The binder, an 85-residue minibinder with two helices, covers a long, mostly helical surface of a saposin B-type domain-containing protein from Entamoeba. That surface mixes aromatic and aliphatic side chains with polar ones and takes in the target's N-terminus. The structures and binding effects here are all computed, not measured, and may be mistaken.

Target sequence: MIRYALSNNLLQSSFCQSFEKDQKILDFFSYGVVKHLLSLKIVQSFPVCDPSFFTSFRDACMSCREIIFDELLSSYIPSNETKSKRVCMIIAECELQKKHCNNEFNKNILFGIQTFLVNCLFTAGCNKEFNASFSLSSPDRSTQRINQIPIYNYNLPLLFA

Starting binder: MSEEEEKEARMTAIANAYMDAYNTAMAEFKEKLEELIEEAEEDGDDGDDDDREEFEETLDEITTANLRRLKDIGEEFDERFEEAQ

Co-folded model of the target and the binder:
């Protein structure tokens, strides 16, 4: 998917070598888009959670942007000082471009790239969040964090009806 | 069906299989994660440094495996897209 998007110029703003003034708007927008998509993923995965857990988990996912760039994107995109911005901008540009794309296959590629990166951020964020919840050095904190993971057995259709 | 319509259908089917593979990977990852959390909750008050180390190691294993799986799915389907062109 990423190699196809590069070859077909589907993500021109996000693959630009240098960021100009116009990319400040995409940068600002992209942070909100990624937080929104992660929020949806978290709510779907943990239908009822404490707001502090939700916020902590989303922040953990966002904090993994550089790791995700280095492991998964660096072979496709030149590394630079703006790795975390690149991840967010790719996800946001996928969201914008799929609305304007007139080719169904290209829409599927853009959605696939977005889904891939959001899933990677979520996976890495799970590692960081649940390690922090259990592995914070105090035994008291470790026990509290594990016991504070708010996984409830709710009927999901009632939450989204 | 025209040749162009057949190519588009073939490429769309590859993209759908790709999305299904991602959804399957995430569902299996979630199951492993929930199982790990349930085990940690059962050890709650009786948990110790060895139980914490086991949790961290298992979590690292399942997350690393899922990231590798997601990456491999993406690379495999990039090759299939090139071959289907």
């Amino acid at each position: 998917m990423i190699r196809y998007a590069l070859s077909n110029n589907l993500l021109q703003s996000s693959f630009c070598q240098s960021f100009e003034k116009d990319q400040k708007i995409l940068d600002f927008f992209s942070y909100g888009v990624v937080k929104h998509l992660l929020s949806l993923k978290i709510v779907q995965s943990f239908p009822v959670c404490d707001p502090s857990f939700f916020t902590s988990f989303r922040d953990a996912c966002m904090s993994c942007r550089e790791i995700i760039f280095d492991e998964l994107l660096s072979s496709y995109i030149p590394s630079n000082e703006t790795k975390s911005k690149r991840v967010c901008m790719i996800i946001a540009e996928c969201e914008l471009q799929k609305k304007h794309c007139n080719n169904e296959f290209n829409k599927n590629i853009l959605f696939g790239i977005q889904t891939f990166l959001v899933n990677c951020l979520f996976t890495a964020g799970c590692n960081k969040e649940f390690n922090a919840s259990f592995s914070l050095s105090s035994p008291d904190r470790s026990t509290q964090r594990i016991n504070q993971i708010p996984i409830y057995n709710y009927n999901l259709p009632l939450l989204f009806a | 069906m025209s040749e162009e319509e057949e190519k588009e259908a073939r490429m769309t089917a590859i993209a759908n299989a790709y999305m299904d593979a991602y959804n399957t990977a995430m569902a299996e990852f979630k199951e492993k994660l929930e199982e790990l959390i349930e085990e940690a909750e059962e050890d709650g008050d009786d948990g110790d440094d060895d139980d914490r180390e086991e949790f961290e190691e298992t979590l690292d294993e399942i997350t690393t495996a899922n990231l590798r799986r997601l990456k491999d799915i993406g690379e495999e389907f990039d090759e299939r897209f090139e071959e289907a062109q």

Each mutant is compared with the baseline, meaning the best design so far.

## M26F

Binder Met26, in helix 1, rests against target Asn119 and Phe122. If M26F is introduced, predicted binding is greatly impaired. The phenylalanine keeps both partners and adds target Lys41, so lost contacts don't explain this. A rigid ring may fit less comfortably than a flexible methionine. The starting design remains the baseline.

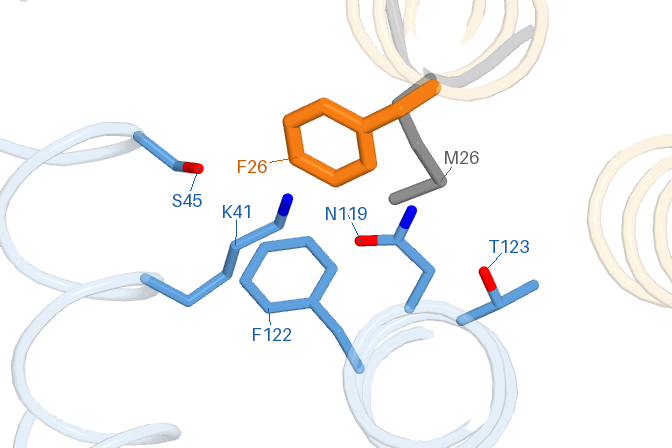
M26F near target Lys41, Asn119 and Phe122, with the old side chain gray, the new one orange and target residues blue. Each close-up shows one of several predicted models, with close polar atoms joined by dashes; only those that persist from model to model count as bonds in the text.

## L59T

In helix 2, binder Leu59 lies against target Asn127, Phe130 and Asn131. The computed verdict on L59T is a much poorer binder. No reliable pose emerges, so its contacts can't be read. Threonine is shorter, more polar and less suited to a helix, and probably cannot replace leucine's packing against the aromatic ring.

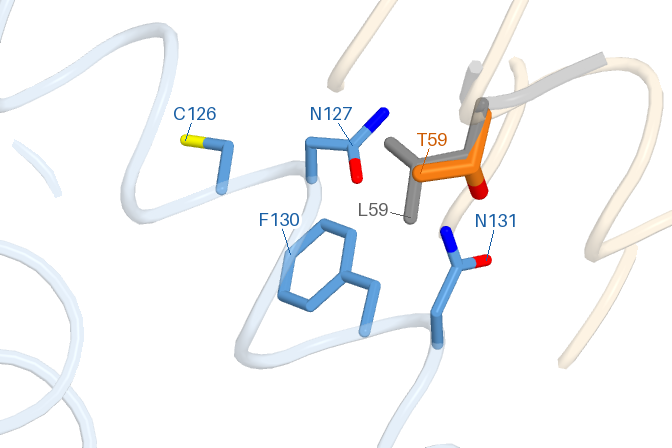
L59T with target Asn127, Phe130 and Asn131.

## F81K

Binder Phe81, near the end of helix 2, contacts target Met1, Phe105 and Ile109. Relative to the baseline, F81K is predicted to disfavor complex formation. The pose shifts, and the lysine lies against target Tyr4 and Phe105, while binder Phe77 picks up target Met1 and Phe105. Placing a charge among these hydrophobic groups is the likely cost.

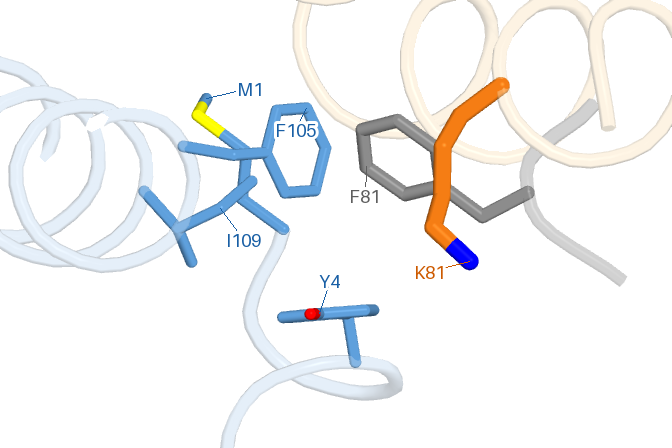
F81K with target Met1, Tyr4, Phe105 and Ile109.

## I37L

Binder Ile37, late in helix 1, touches target Phe130, Ile149 and Ile151. Carrying I37L, the binder is expected to hold the target about as well as the baseline does. Leucine keeps only Phe130, and binder Ala40 gains target Phe134. The two isoleucine contacts seem dispensable, but with no advantage the change is not kept.

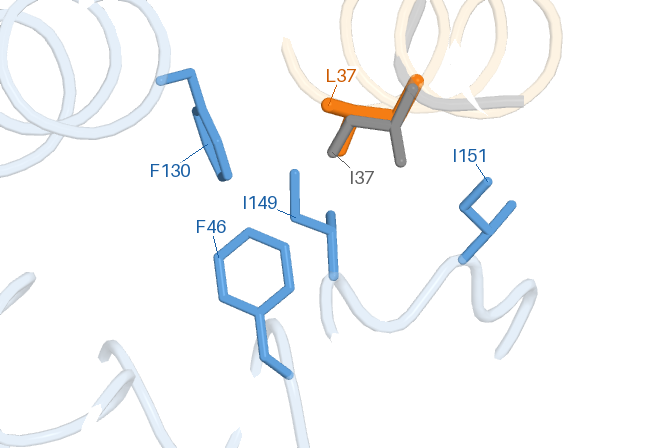
I37L with target Phe130, Ile149 and Ile151.

## L33R

One turn earlier in helix 1, binder Leu33 sits against target Cys126 and Phe130. In the L33R mutant, modelled recognition of the target is far poorer. The arginine leaves both, hydrogen bonding to target Asn127 and touching Ile151. The pose moves, and binder Met19, Met26 and Phe29 each lose a contact. A long, charged side chain apparently cannot settle into this nonpolar spot.

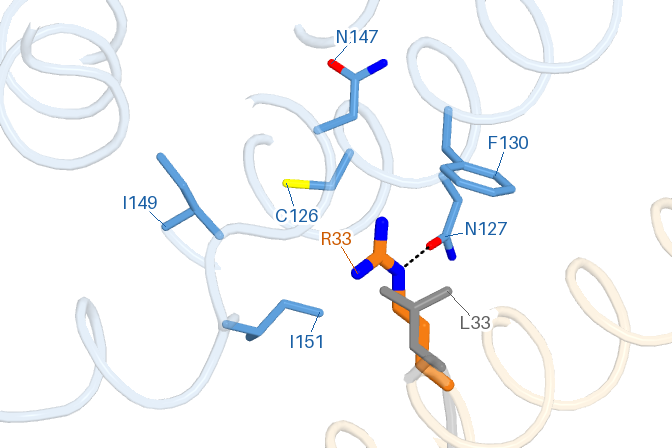
L33R, with the old binder overlaid on the new pose, near target Cys126, Asn127, Phe130 and Ile151.

## A15E

Binder Ala15, in helix 1, only grazes target Phe105 and Asn108. The prediction places A15E roughly level with the baseline. Glutamate reaches both residues and hydrogen bonds to Asn108 and the backbone of target Ile109. There is evidently room here, but the cost of stripping water from a carboxylate may cancel the gain. Alanine stays.

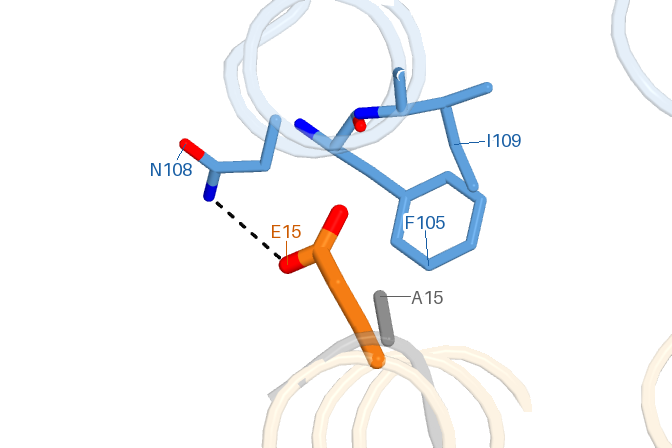
A15E with target Phe105, Asn108 and Ile109.

## F29H

Binder Phe29, in helix 1, covers target Thr123 and Cys126. With F29H introduced, binding is predicted to suffer badly. Histidine merely brushes target Thr123, Asn127 and Tyr154, and the binder shifts, pulling its Met26 off target Asn119 and Phe122. The smaller, more polar ring probably fails to supply the hydrophobic packing that seats this helix.

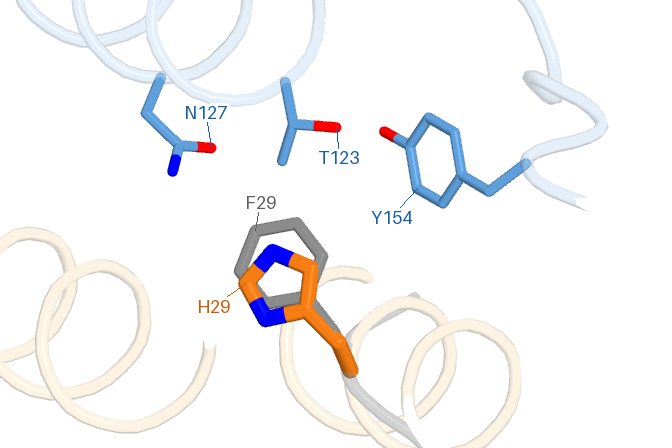
F29H, with the old binder overlaid on the new pose, near target Thr123, Asn127 and Tyr154.

## L70K

In helix 2, binder Leu70 meets target Phe116, Asn119 and Cys120. L70K comes out as a far weaker binder in the prediction. Lysine keeps Cys120 and hydrogen bonds to target Thr123, but the pose shifts and binder Asn66 loses its own bond to Thr123. Giving up the Phe116 contact while bringing charge into the interface likely does the damage.

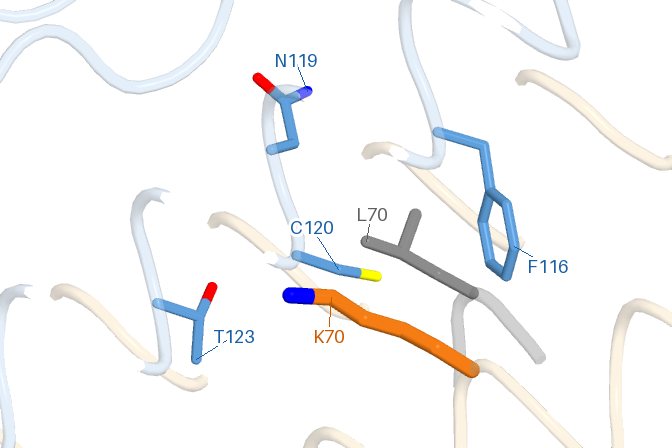
L70K with target Phe116, Asn119, Cys120 and Thr123.

## M26Y

Back in helix 1, binder Met26 contacts target Asn119 and Phe122. M26Y appears to disfavor the modelled complex. Tyrosine keeps Phe122, loses Asn119, touches target Lys41 and hydrogen bonds to target Ser45. That bond may be why the penalty is milder than with phenylalanine, but both results suggest that a bulky ring fits poorly here.

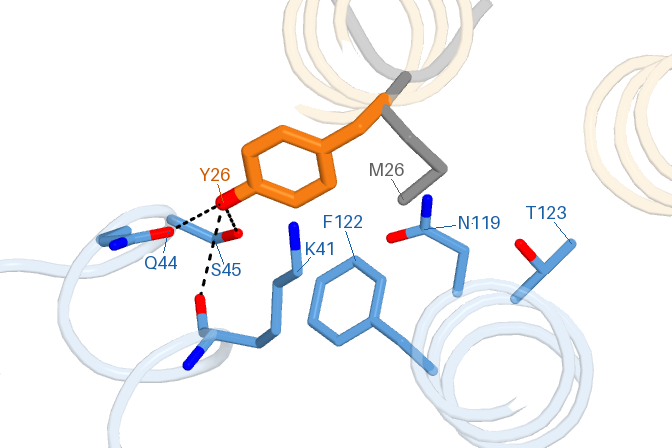
M26Y with target Lys41, Ser45, Asn119 and Phe122.

## F29Q

Binder Phe29 again starts against target Thr123 and Cys126. Carrying F29Q, the binder forms a weaker predicted interaction than the baseline. Glutamine stays on Thr123 and hydrogen bonds to it, but loses Cys126. It does less harm than histidine, yet neither polar side chain seems able to replace the broad nonpolar ring.

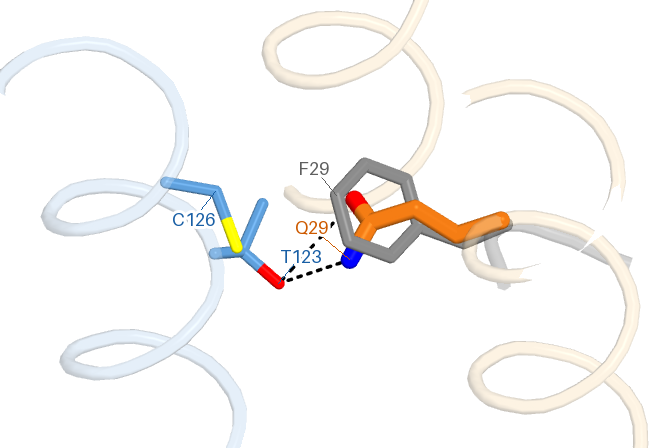
F29Q with target Thr123 and Cys126.

## M11I

Early in helix 1, binder Met11 leans on target Phe105. In the M11I mutant, predicted recognition is poorer than in the baseline. Isoleucine still touches Phe105, and binder Tyr18 even gains a hydrogen bond to the backbone of target Gly112, so the contacts don't account for the result. Perhaps a branched side chain adapts less well to the ring.

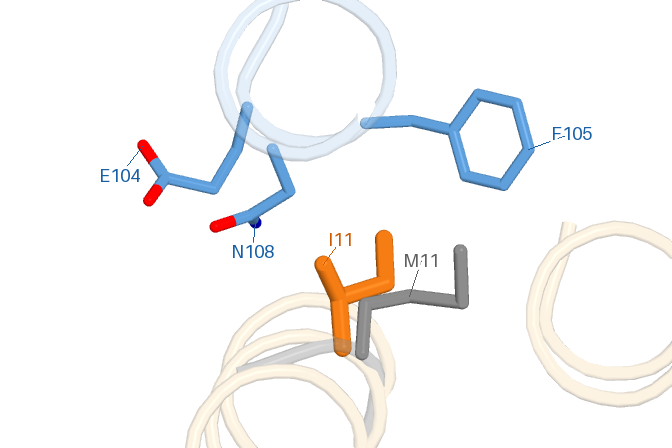
M11I, with the old binder overlaid on the new pose, near target Phe105 and Asn108.

## F81M

Binder Phe81, in helix 2, sits among target Met1, Phe105 and Ile109. The calculation puts F81M above the baseline. Methionine lies against target Tyr4 and Phe105. Elsewhere, binder Met11 gains Tyr4 and binder Lys71 bonds to the backbone of target Glu71, while binder Tyr18 loses target Met1. Lysine at position 81 reaches the same two rings, which suggests that methionine's advantage is being both flexible and uncharged. F81M becomes the baseline.

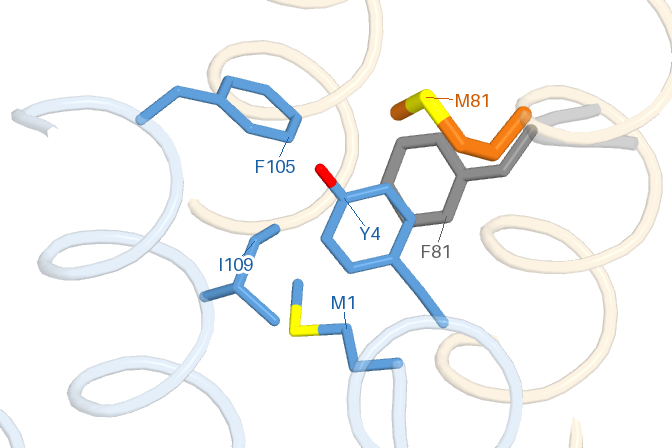
F81M with target Met1, Tyr4, Phe105 and Ile109.

## A15L

In the new baseline, binder Ala15 in helix 1 contacts target Phe105. If A15L is added, binding is predicted to improve. Leucine spans target Phe105 and Asn108. Further along the helix, binder Tyr18 regains target Met1, and binder Tyr22 touches target Asn119 and bonds to the backbone of Thr115, though a few other contacts go. Leucine probably fills the space that glutamate reached without the cost of burying charge. The baseline now carries A15L/F81M.

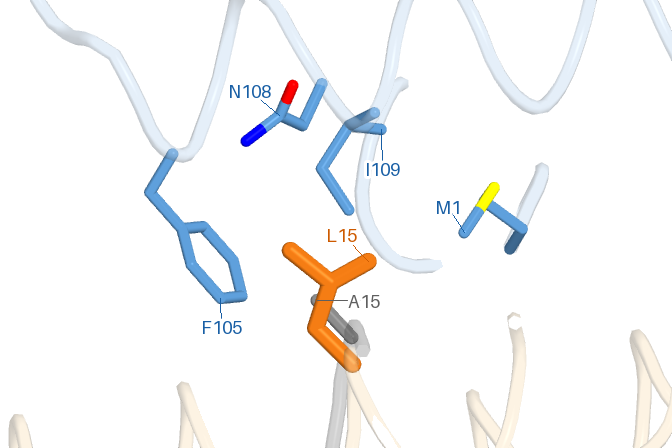
A15L with target Phe105, Asn108 and Ile109.

## E56K

Binder Glu56, in helix 2, hydrogen bonds to target Ser135 in the starting design but now only skims target Asn131. The predicted verdict on E56K is an essentially equivalent binder. Lysine is just as loosely engaged with Asn131, so the position is probably too exposed for its charge to matter. Glutamate stays.

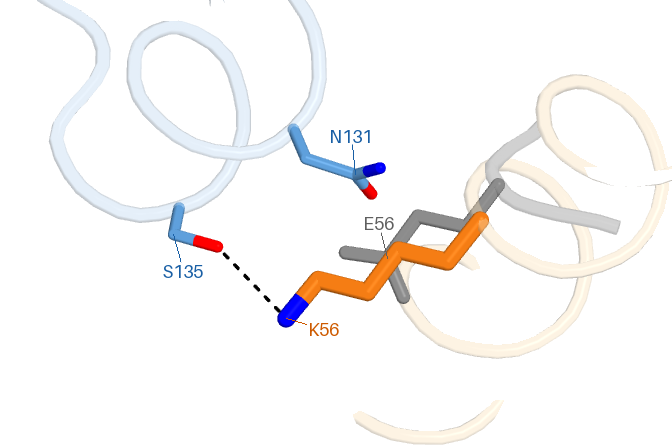
E56K with target Asn131 and Ser135.

## E75D

Binder Glu75, also in helix 2, makes only glancing contact with target Arg3. E75D seems to leave modelled complex formation about unaffected. The shorter aspartate grazes target Tyr76, and binder Lys71 loses its bond to the backbone of target Glu71. Neither acid appears to contribute much, and the baseline is unchanged.

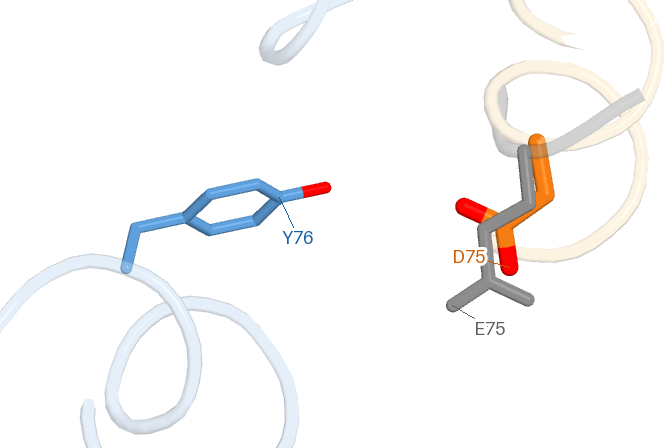
E75D beside target Tyr76.

## I37M

Binder Ile37, in helix 1, now contacts target Phe130, Ile146 and Ile151. Carrying I37M, the binder roughly matches the baseline in predicted strength. Like leucine, methionine keeps only Phe130, and binder Leu33 regains target Cys126. Exact shape seems unimportant here, and the change is not carried forward.

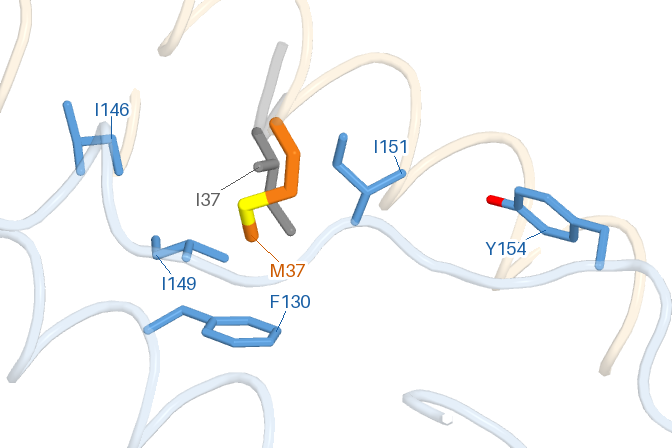
I37M with target Phe130, Ile146 and Ile151.

## I37K

The same binder Ile37 starts against target Phe130, Ile146 and Ile151. In the I37K mutant, computed recognition is about equal to the baseline's. Lysine gives up all three and lies against target Asn147. Since even this is tolerated, the position probably sits at the rim, where a charge can stay in water. Isoleucine is retained.

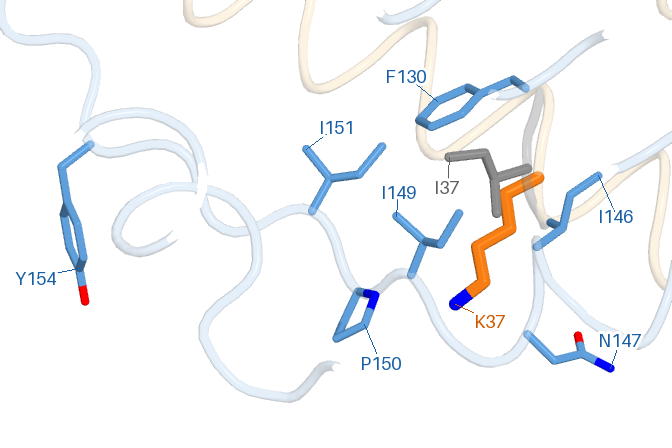
I37K with target Phe130, Ile146, Asn147 and Ile151.

## What this target wants

The best design is A15L/F81M, which has a confidently modelled interface and is predicted to bind far better than the starting design.

Final binder: MSEEEEKEARMTAILNAYMDAYNTAMAEFKEKLEELIEEAEEDGDDGDDDDREEFEETLDEITTANLRRLKDIGEEFDERMEEAQ

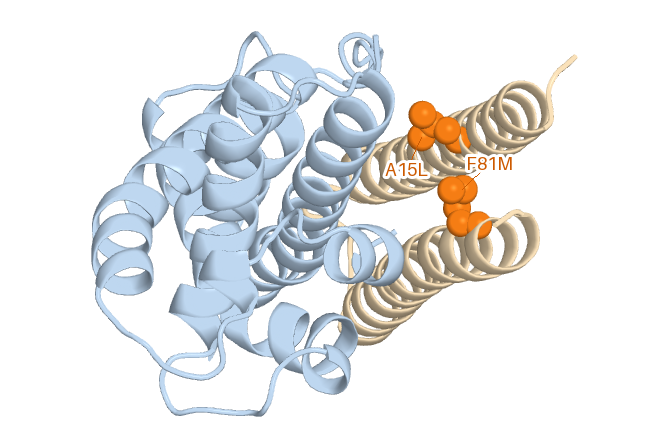
The whole final complex, with the target pale blue, the binder pale orange and the changed side chains as orange spheres.

The predictions favor a hydrophobic core along the target helix that runs through Phe116, Asn119, Thr123, Cys126 and Phe130. On the binder, that means methionine at 26, phenylalanine at 29 and leucine at 33, 59 and 70. Every replacement tried at these positions lowers predicted binding, even those that add a hydrogen bond.

Around target Phe105, the predictions favor nonpolar, nonaromatic side chains: leucine at binder position 15, and methionine at 11 and 81. This is where both predicted gains arise.

The final model also has polar contacts, from binder Asp60 and Thr63 to target Asn127, binder Asn66 to target Thr123, binder Asp78 to the target's N-terminal backbone, and binder Glu82 to target Arg3. None of these binder residues is varied, so their value is untested. Binder positions 37, 56 and 75 tolerate the changes tried.

The predictions argue against aromatic rings at binder position 26, polar side chains at 29 and 59, isoleucine at 11, and positive charge at 33, 70 and 81.